# Editing an antibody Fv against bacterial lactoylglutathione lyase

The starting design is an antibody Fv that sits across the C-terminal tail of bacterial lactoylglutathione lyase and the surface beside it.

Starting design: VH: EVQLVQSGAEVKKPGASVKVSCKASGYYFEIYEIYWVRQAPGQGLEWIGEIDPVDKEENFNEKFKSRATLTVDTSTSTAYLELSSLRSEDTAVYYCARGSRLDYWGQGTLVTVSS VL: DIQMTQSPSSLSASVGDRVTITCKASQNIDGYLAWFQQKPGKAPKGLIRSASSLQSGVPSRFSGSGSGTDFTLTISSLQPEDFATYYCQQYYNFPVTFGQGTKVEIK

Target: MLTHAPMTTILPVKDLSRACDFYGKTLGLSATGLQADGKFLFNCNGGAVLALFPKPEGTRAEHTAVSFRVDDIVSEIRDLESRGVKFQDYDLPGFKTVGHVCVLGSEKAAWFNDPEGNILCLHEDVGAR

Predicted complex (target, then binder):
Amino acid sequence: MLTHAPMTTILPVKDLSRACDFYGKTLGLSATGLQADGKFLFNCNGGAVLALFPKPEGTRAEHTAVSFRVDDIVSEIRDLESRGVKFQDYDLPGFKTVGHVCVLGSEKAAWFNDPEGNILCLHEDVGAR
Amino acid sequence: EVQLVQSGAEVKKPGASVKVSCKASGYYFEIYEIYWVRQAPGQGLEWIGEIDPVDKEENFNEKFKSRATLTVDTSTSTAYLELSSLRSEDTAVYYCARGSRLDYWGQGTLVTVSS
Amino acid sequence: DIQMTQSPSSLSASVGDRVTITCKASQNIDGYLAWFQQKPGKAPKGLIRSASSLQSGVPSRFSGSGSGTDFTLTISSLQPEDFATYYCQQYYNFPVTFGQGTKVEIK
Repeated sequence: MLTHAPMTTILPVKDLSRACDFYGKTLGLSATGLQADGKFLFNCNGGAVLALFPKPEGTRAEHTAVSFRVDDIVSEIRDLESRGVKFQDYDLPGFKTVGHVCVLGSEKAAWFNDPEGNILCLHEDVGAR
Repeated sequence: EVQLVQSGAEVKKPGASVKVSCKASGYYFEIYEIYWVRQAPGQGLEWIGEIDPVDKEENFNEKFKSRATLTVDTSTSTAYLELSSLRSEDTAVYYCARGSRLDYWGQGTLVTVSS
Repeated sequence: DIQMTQSPSSLSASVGDRVTITCKASQNIDGYLAWFQQKPGKAPKGLIRSASSLQSGVPSRFSGSGSGTDFTLTISSLQPEDFATYYCQQYYNFPVTFGQGTKVEIK
């Protein structure tokens, strides 16, 4: 049973040094450090772990790899933009961003990429709908 | 800087209608609902309803559903509450507020209903 | 409907006192709770959202805690400007409901 097993999210990166600067310095994740197998680990809130592994081809994934739950998505967008993060915008039927935010019923979401092509998300739970 | 600026005080007779405006600025109007809350003199806070500015979906406190209408004008970033068939117990300060967490409030609009 | 019950309904305190106000929901609301301060003749002002997250510009002497059904607002060292009425609000389900208020008065 995996009910109580902590999870590690593993992302491929082309340039480990560049990726570590992004997740550590730009996003503010707390580094655990380089592991014997070549992965570099970050501690996340709630006991979660994010691991970066070197992969020369990088990612070909076109889906959201990780989403961070935030209390105030508008404030977090402003903070991350001030640190150089560029948010993606969409204008599709039922899927439109305004101020980088997509309203999805009981939650709001915003998307950006790491320097390695991984798609990341912020989400905010807004309650009653 | 987020601001919600409401229309001025109203004096109405029983049976009349009132329309209160709430002009929003300092944020993207489309990404937050507008909530309406009232406070009778010396009383607590009472939720009237809310409106989504994009799809115009409304949710009401059942107490007001038959008499309240919520609208928005996205071109002017303005929300409106219209309350019909006014009674003396509708005398209250009416507030607009931003989002389900009510993080920013208008200054309030006193509606006095008296014969 | 989810009923929100505050305790106490009023209290008297001195500047510098630690003040604790409780709010109980009639059913689980997870952390979907906000706290507000209201002074006479003024609109309510948001203090806390998500049970414990301080709104921007709110002094650090205010703190919120709790989850599920039992929530607490704490003022660690009461200041003259903190004499007001405080409300809790749930935003877990419609209809949105408020506590009846707690008036904090000078002793």

All structures and outcomes here are computed predictions, not measurements. Numbering is sequential along each chain. Binder residues carry VH or VL, and unprefixed residues belong to the target.

VH I31 rests against V98, V101 and V103, while VH R101 forms salt bridges with D71 and E124. VL Y32, VL Y91 and VL F94 line the tail from D125 to R129, and VH E33 pairs with R129. Each trial edits the best design so far, called the parent sequence.

## Trial 1: VH I31L and VL Y92K

Suppose these edits are introduced. Is binding predicted to drop?

Result: No, it is predicted to rise, and both join the parent sequence.

VH L31 gives up V103 but keeps V98, V101 and its backbone hydrogen bond to K108. VL K92 makes a backbone hydrogen bond with A128, which the tyrosine only grazed. This may secure the tail, though either edit could be responsible.

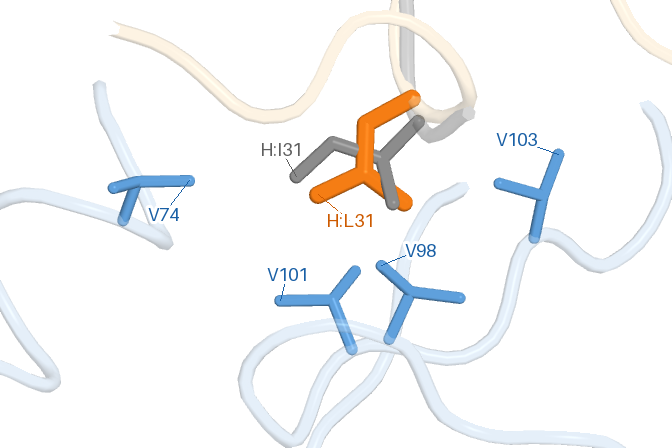
VH I31L beside V98, V101 and V103, with the old side chain gray, the new one orange and target residues blue. Dashes in these pictures mark polar contacts in a single prediction; a bond that most other predictions lack is treated as absent in the text.

## Trial 2: VH R101K and VL G31D

Do these edits make the modelled binder stick better?

Result: Yes, predicted binding improves, and both carry forward.

VH K101 retains the arginine's salt bridges to D71 and E124 and adds a hydrogen bond to the D125 backbone. VL D31 pairs with R69, where glycine had no lasting contact. Either new polar link may contribute.

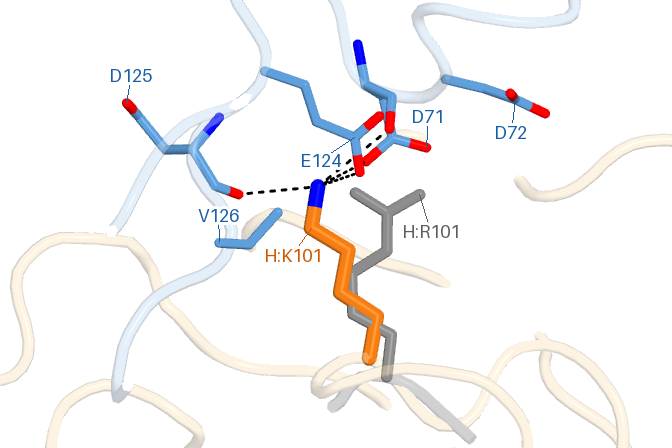
VH R101K beside D71, E124 and D125.

## Trial 3: VH L31I and VL D31N

Would skipping these edits mean missing a better predicted binder?

Result: No, predicted binding declines, so the parent sequence stands.

VH I31 recovers the V103 contact, but neutral VL N31 loses the salt bridge to R69. The missing charge is a plausible cause, although it is not tested alone.

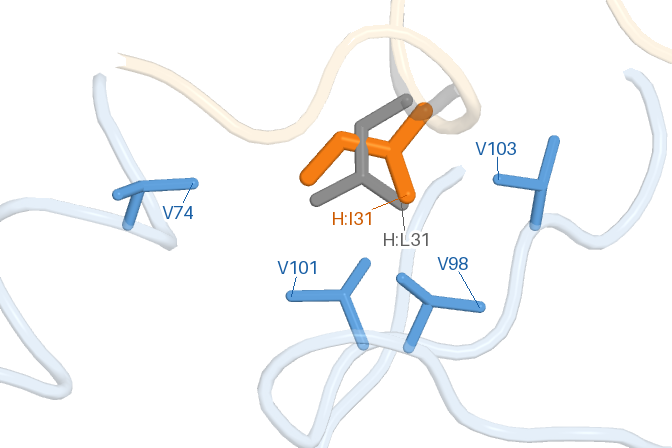
VH L31I beside V98, V101 and V103.

## Trial 4: VH E33D and VL Y91H

Are these edits expected to enhance or reduce affinity?

Result: Neither. Predicted affinity stays about level, and the parent sequence is kept.

The shorter VH D33 loses packing against R129 but preserves the salt bridge. VL H91 loses packing against V126 but preserves the backbone bond with A128. The surviving polar links may be what matters most here.

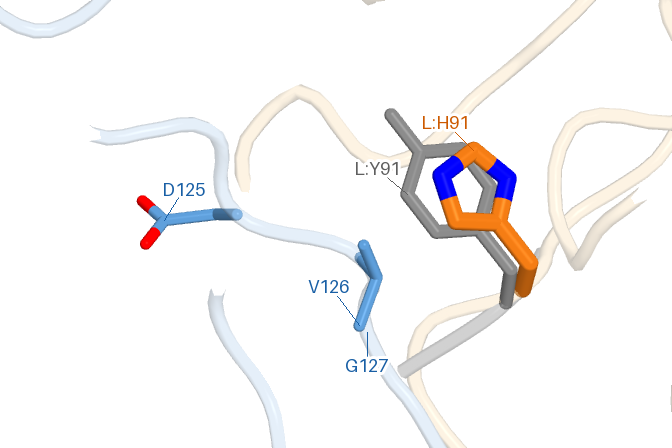
VL Y91H beside D125, V126 and G127.

## Trial 5: VH N59A and VL Y32I/Y91T

With these edits in place, is binding predicted to fall?

Result: Yes, it is predicted to fall steeply. None is kept.

In the parent sequence, VL Y32 lies against D125 and G127, VL Y91 covers V126, and VH N59 only brushes R129. Smaller, branched side chains may support the tail less well than rings, but the variant cannot be placed reliably, so its contacts are unknown.

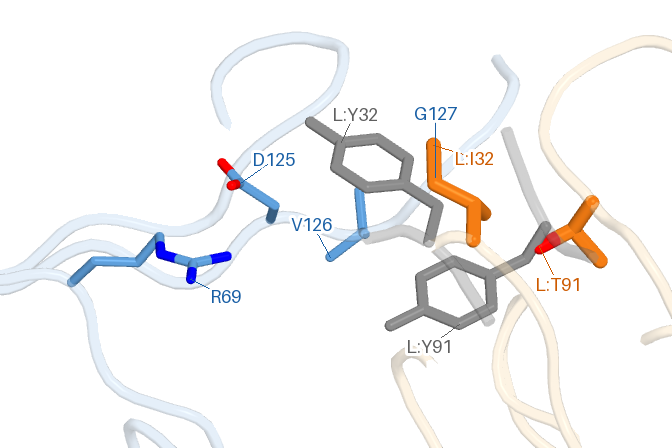
VL Y32I/Y91T beside D125, V126 and G127.

## Trial 6: VH Y28E/V54L/E58T

Is the binder predicted to hold more tightly with these edits?

Result: Yes, predicted binding improves, and all three enter the parent sequence.

VH E28 trades the tyrosine's packing against V98 and G99 for a salt bridge with helix residue R78. VH L54 reaches V98, which the shorter valine did not. VH position 58 has no steady contact before or after.

Elsewhere, VH L31 exchanges V101 for V74 and VH Y32 gains a hydrogen bond to D72, while VH K101 and VL R49 lose their salt bridges to D71. The gain may come from adding a charge pair while keeping V98 covered.

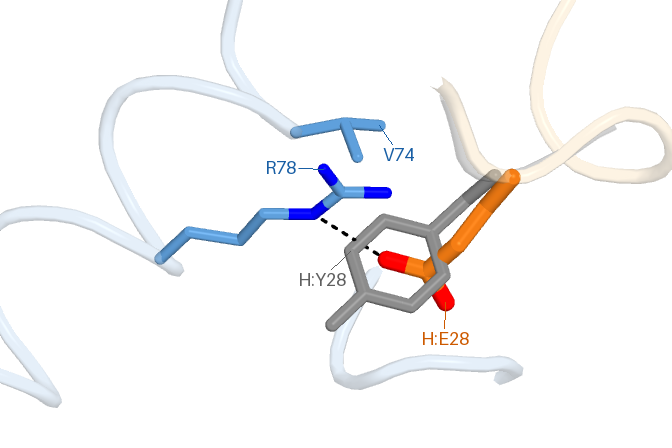
VH Y28E beside V74 and R78, with the old binder laid onto the new pose.

## Trial 7: VH Y27Q/E33Q

Would leaving these edits out sacrifice a predicted gain?

Result: No, predicted binding is far weaker, and neither is kept.

VH Q33 touches V126 in place of the glutamate's salt bridges to K108 and R129, and VH S100 loses its bond to the V126 backbone. VH position 27 has no steady contact either way, so the lost charge seems the likelier cause.

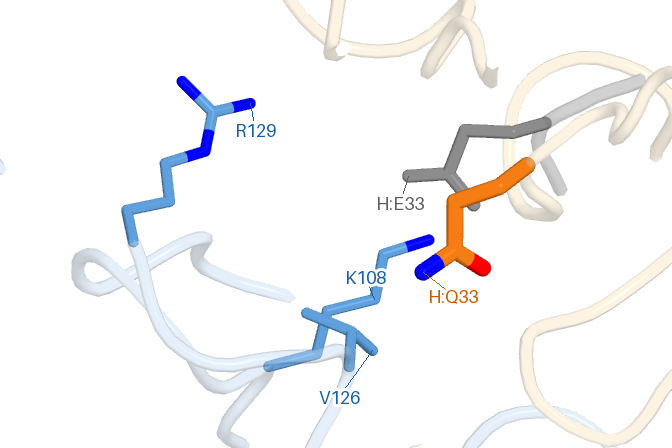
VH E33Q beside K108, V126 and R129.

## Trial 8: VH V54-site edit L54I and VL Y91L/N93K

Should we expect these edits to raise or lower affinity?

Result: Expected affinity is much lower, and the parent sequence stays.

VH I54 keeps V98 and adds V103. VL L91 meets G127, losing the tyrosine's V126 packing and A128 backbone bond. VL K93 lies against R129, whereas the asparagine only skimmed A128. R129 loses its salt bridges to VH E33 and VH D52, suggesting a disturbed grip on the tail.

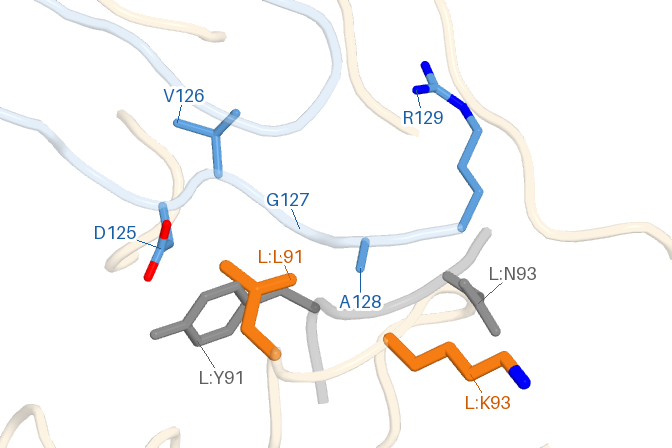
VL Y91L/N93K beside the target's D125 to R129.

## Trial 9: VH Y32R and VL K92L

Assume both edits are made. Is binding predicted to weaken?

Result: Yes, a large drop is predicted, and both are discarded.

VH R32 replaces the tyrosine's hydrogen bond and packing at D72 with a salt bridge, still touching V74. VL L92 keeps the A128 backbone bond, but VH L31 loses its bond to K108. These modest changes do not readily explain so large a drop.

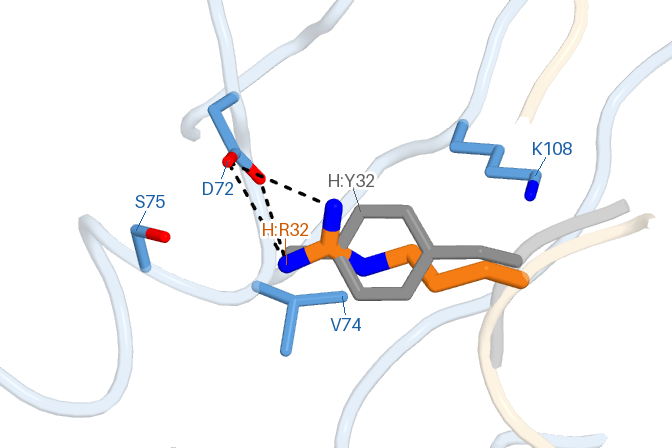
VH Y32R beside D72, V74 and K108.

## Trial 10: VH E33F and VL R49L

Does this pair improve modelled binding?

Result: No, modelled binding becomes far worse, and neither carries forward.

Phenylalanine removes the VH charge that paired with K108 and R129, and leucine replaces a VL arginine lying against D71. Hydrophobic groups probably suit these charged surroundings poorly, though no dependable pose emerges to confirm it.

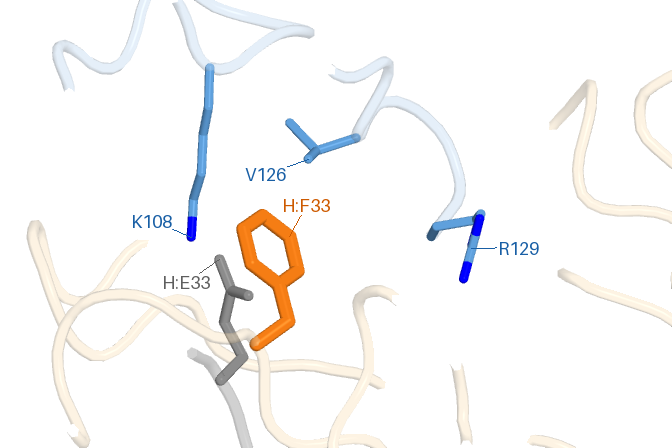
VH E33F beside K108, V126 and R129.

## Trial 11: VH E57L/K101Y

If these edits were passed over, would a better predicted binder be lost?

Result: No, predicted binding falls sharply. The parent sequence is unchanged.

VH K101 bonds to the D71 and D125 backbones and pairs with E124, whereas VH E57 has no steady contact. A bulky, neutral tyrosine probably cannot fill the lysine's role, but the variant's placement is too uncertain to tell.

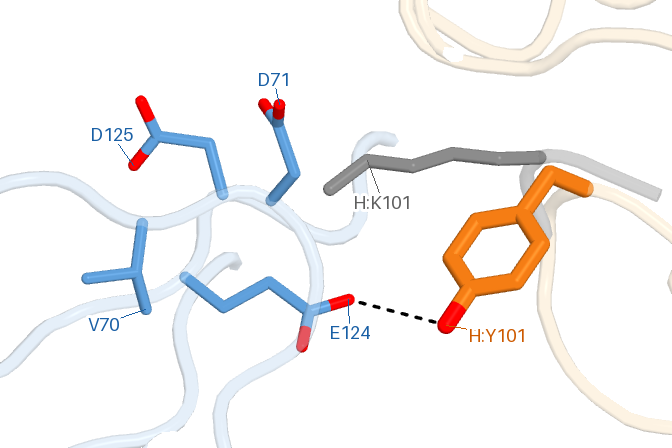
VH K101Y beside D71, E124 and D125.

## Trial 12: VH N59L and VL Y32K

Is this pair expected to strengthen or weaken binding?

Result: It is expected to weaken binding greatly and is not kept.

VH N59 scarcely reaches R129, while VL Y32 lies against D125 and G127. Losing that ring is the more obvious suspect, although the new contacts cannot be modelled with confidence.

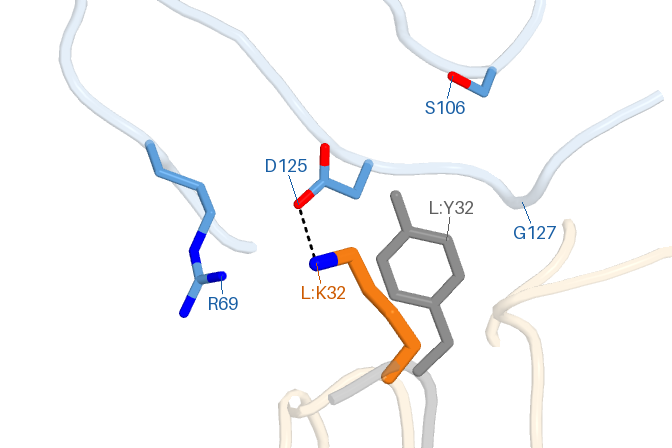
VL Y32K beside R69, D125 and G127.

## Trial 13: VL K92L/N93G

If these edits go in, is binding predicted to decline?

Result: Yes, a steep decline is predicted, so the parent sequence holds.

VL L92 retains the A128 backbone bond, and VL G93 grazes A128 as the asparagine did. Farther away, VH E28 loses R78 and VH L31 shifts from V74 to V101. Local contacts do not explain the result, though glycine might loosen the loop.

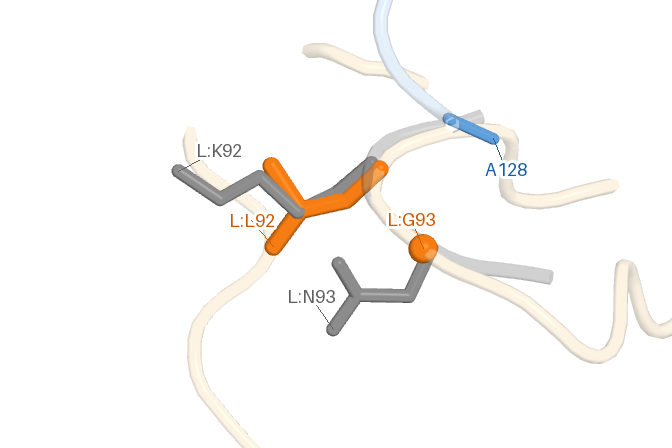
VL K92L/N93G beside A128.

## Trial 14: VH Y32K/N59Q

Do these edits give a firmer predicted hold on the target?

Result: No, predicted binding worsens, and neither is adopted.

VH K32 keeps V74 and forms salt bridges with D72 and E124, replacing the tyrosine's hydrogen bond and packing at D72. VH Q59 remains at the fringe of R129, and VH E28 loses R78. The added charge pairs apparently fail to offset the losses.

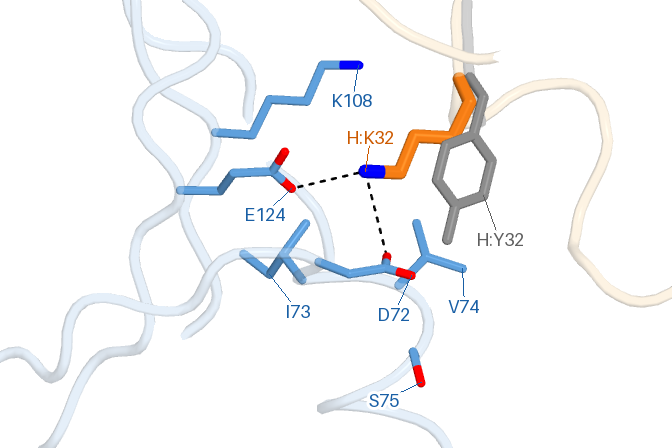
VH Y32K beside D72, V74 and E124.

## Trial 15: VH Y32F and VL Y32K

Would omitting this pair mean overlooking stronger predicted binding?

Result: No, predicted binding is much weaker, and the parent sequence remains.

Lacking the hydroxyl, VH F32 keeps V74 but loses D72. VL K32 keeps G127 and swaps packing against D125 for a salt bridge. The links from VH E28 to R78 and VH E33 to K108 also disappear. Either tyrosine's loss could contribute.

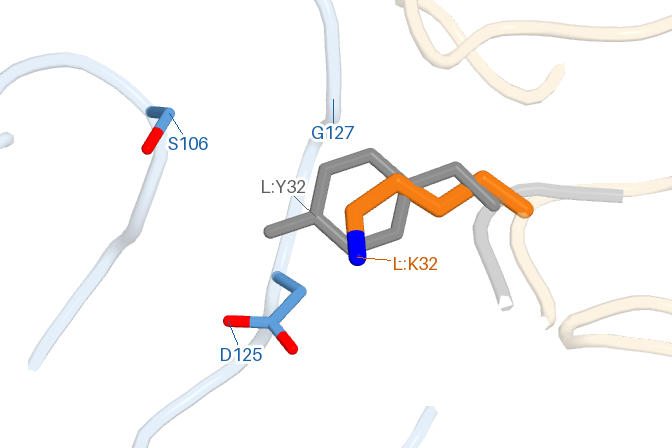
VL Y32K beside S106, D125 and G127.

## The final design: VH Y28E/I31L/V54L/E58T/R101K and VL G31D/Y92K

The best design comes from trial 6. Its interface is confidently modelled, and it is predicted to bind far better than the starting design.

Final sequence: VH: EVQLVQSGAEVKKPGASVKVSCKASGYEFELYEIYWVRQAPGQGLEWIGEIDPLDKETNFNEKFKSRATLTVDTSTSTAYLELSSLRSEDTAVYYCARGSKLDYWGQGTLVTVSS VL: DIQMTQSPSSLSASVGDRVTITCKASQNIDDYLAWFQQKPGKAPKGLIRSASSLQSGVPSRFSGSGSGTDFTLTISSLQPEDFATYYCQQYKNFPVTFGQGTKVEIK

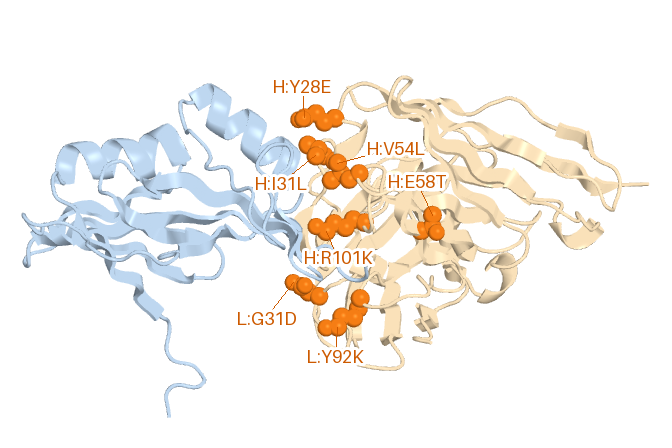
The whole final complex, with the target pale blue, the binder pale orange and side chains that differ from the start as orange spheres.

## What this target wants from a binder

Because the edits come in groups, preferences at single positions are inferences.

Along the tail, the predictions favor rings at VL positions 32 and 91, with VL F94 covering A128 and R129. Backbone bonds from VL Y91 and VL K92 hold A128, and VH S100 bonds to V126. Histidine appears tolerable at VL position 91.

Around the tail, they favor matched charges: an acid at VH position 33 for R129 and K108, VH K101 for E124 and the nearby backbone, VL D31 for R69, and VH E28 for R78. VH L31 and VH L54 supply hydrophobic cover for V98, while VH Y32 combines packing against V74 with a hydrogen bond to D72.

The predictions disfavor designs that neutralize VH position 33, VH position 101 or VL position 31, remove the rings along the tail, or carry VL K92L. They also argue against trading VH Y32 or VL Y32 for a positive side chain: every such variant is predicted to bind worse, even when it gains a salt bridge.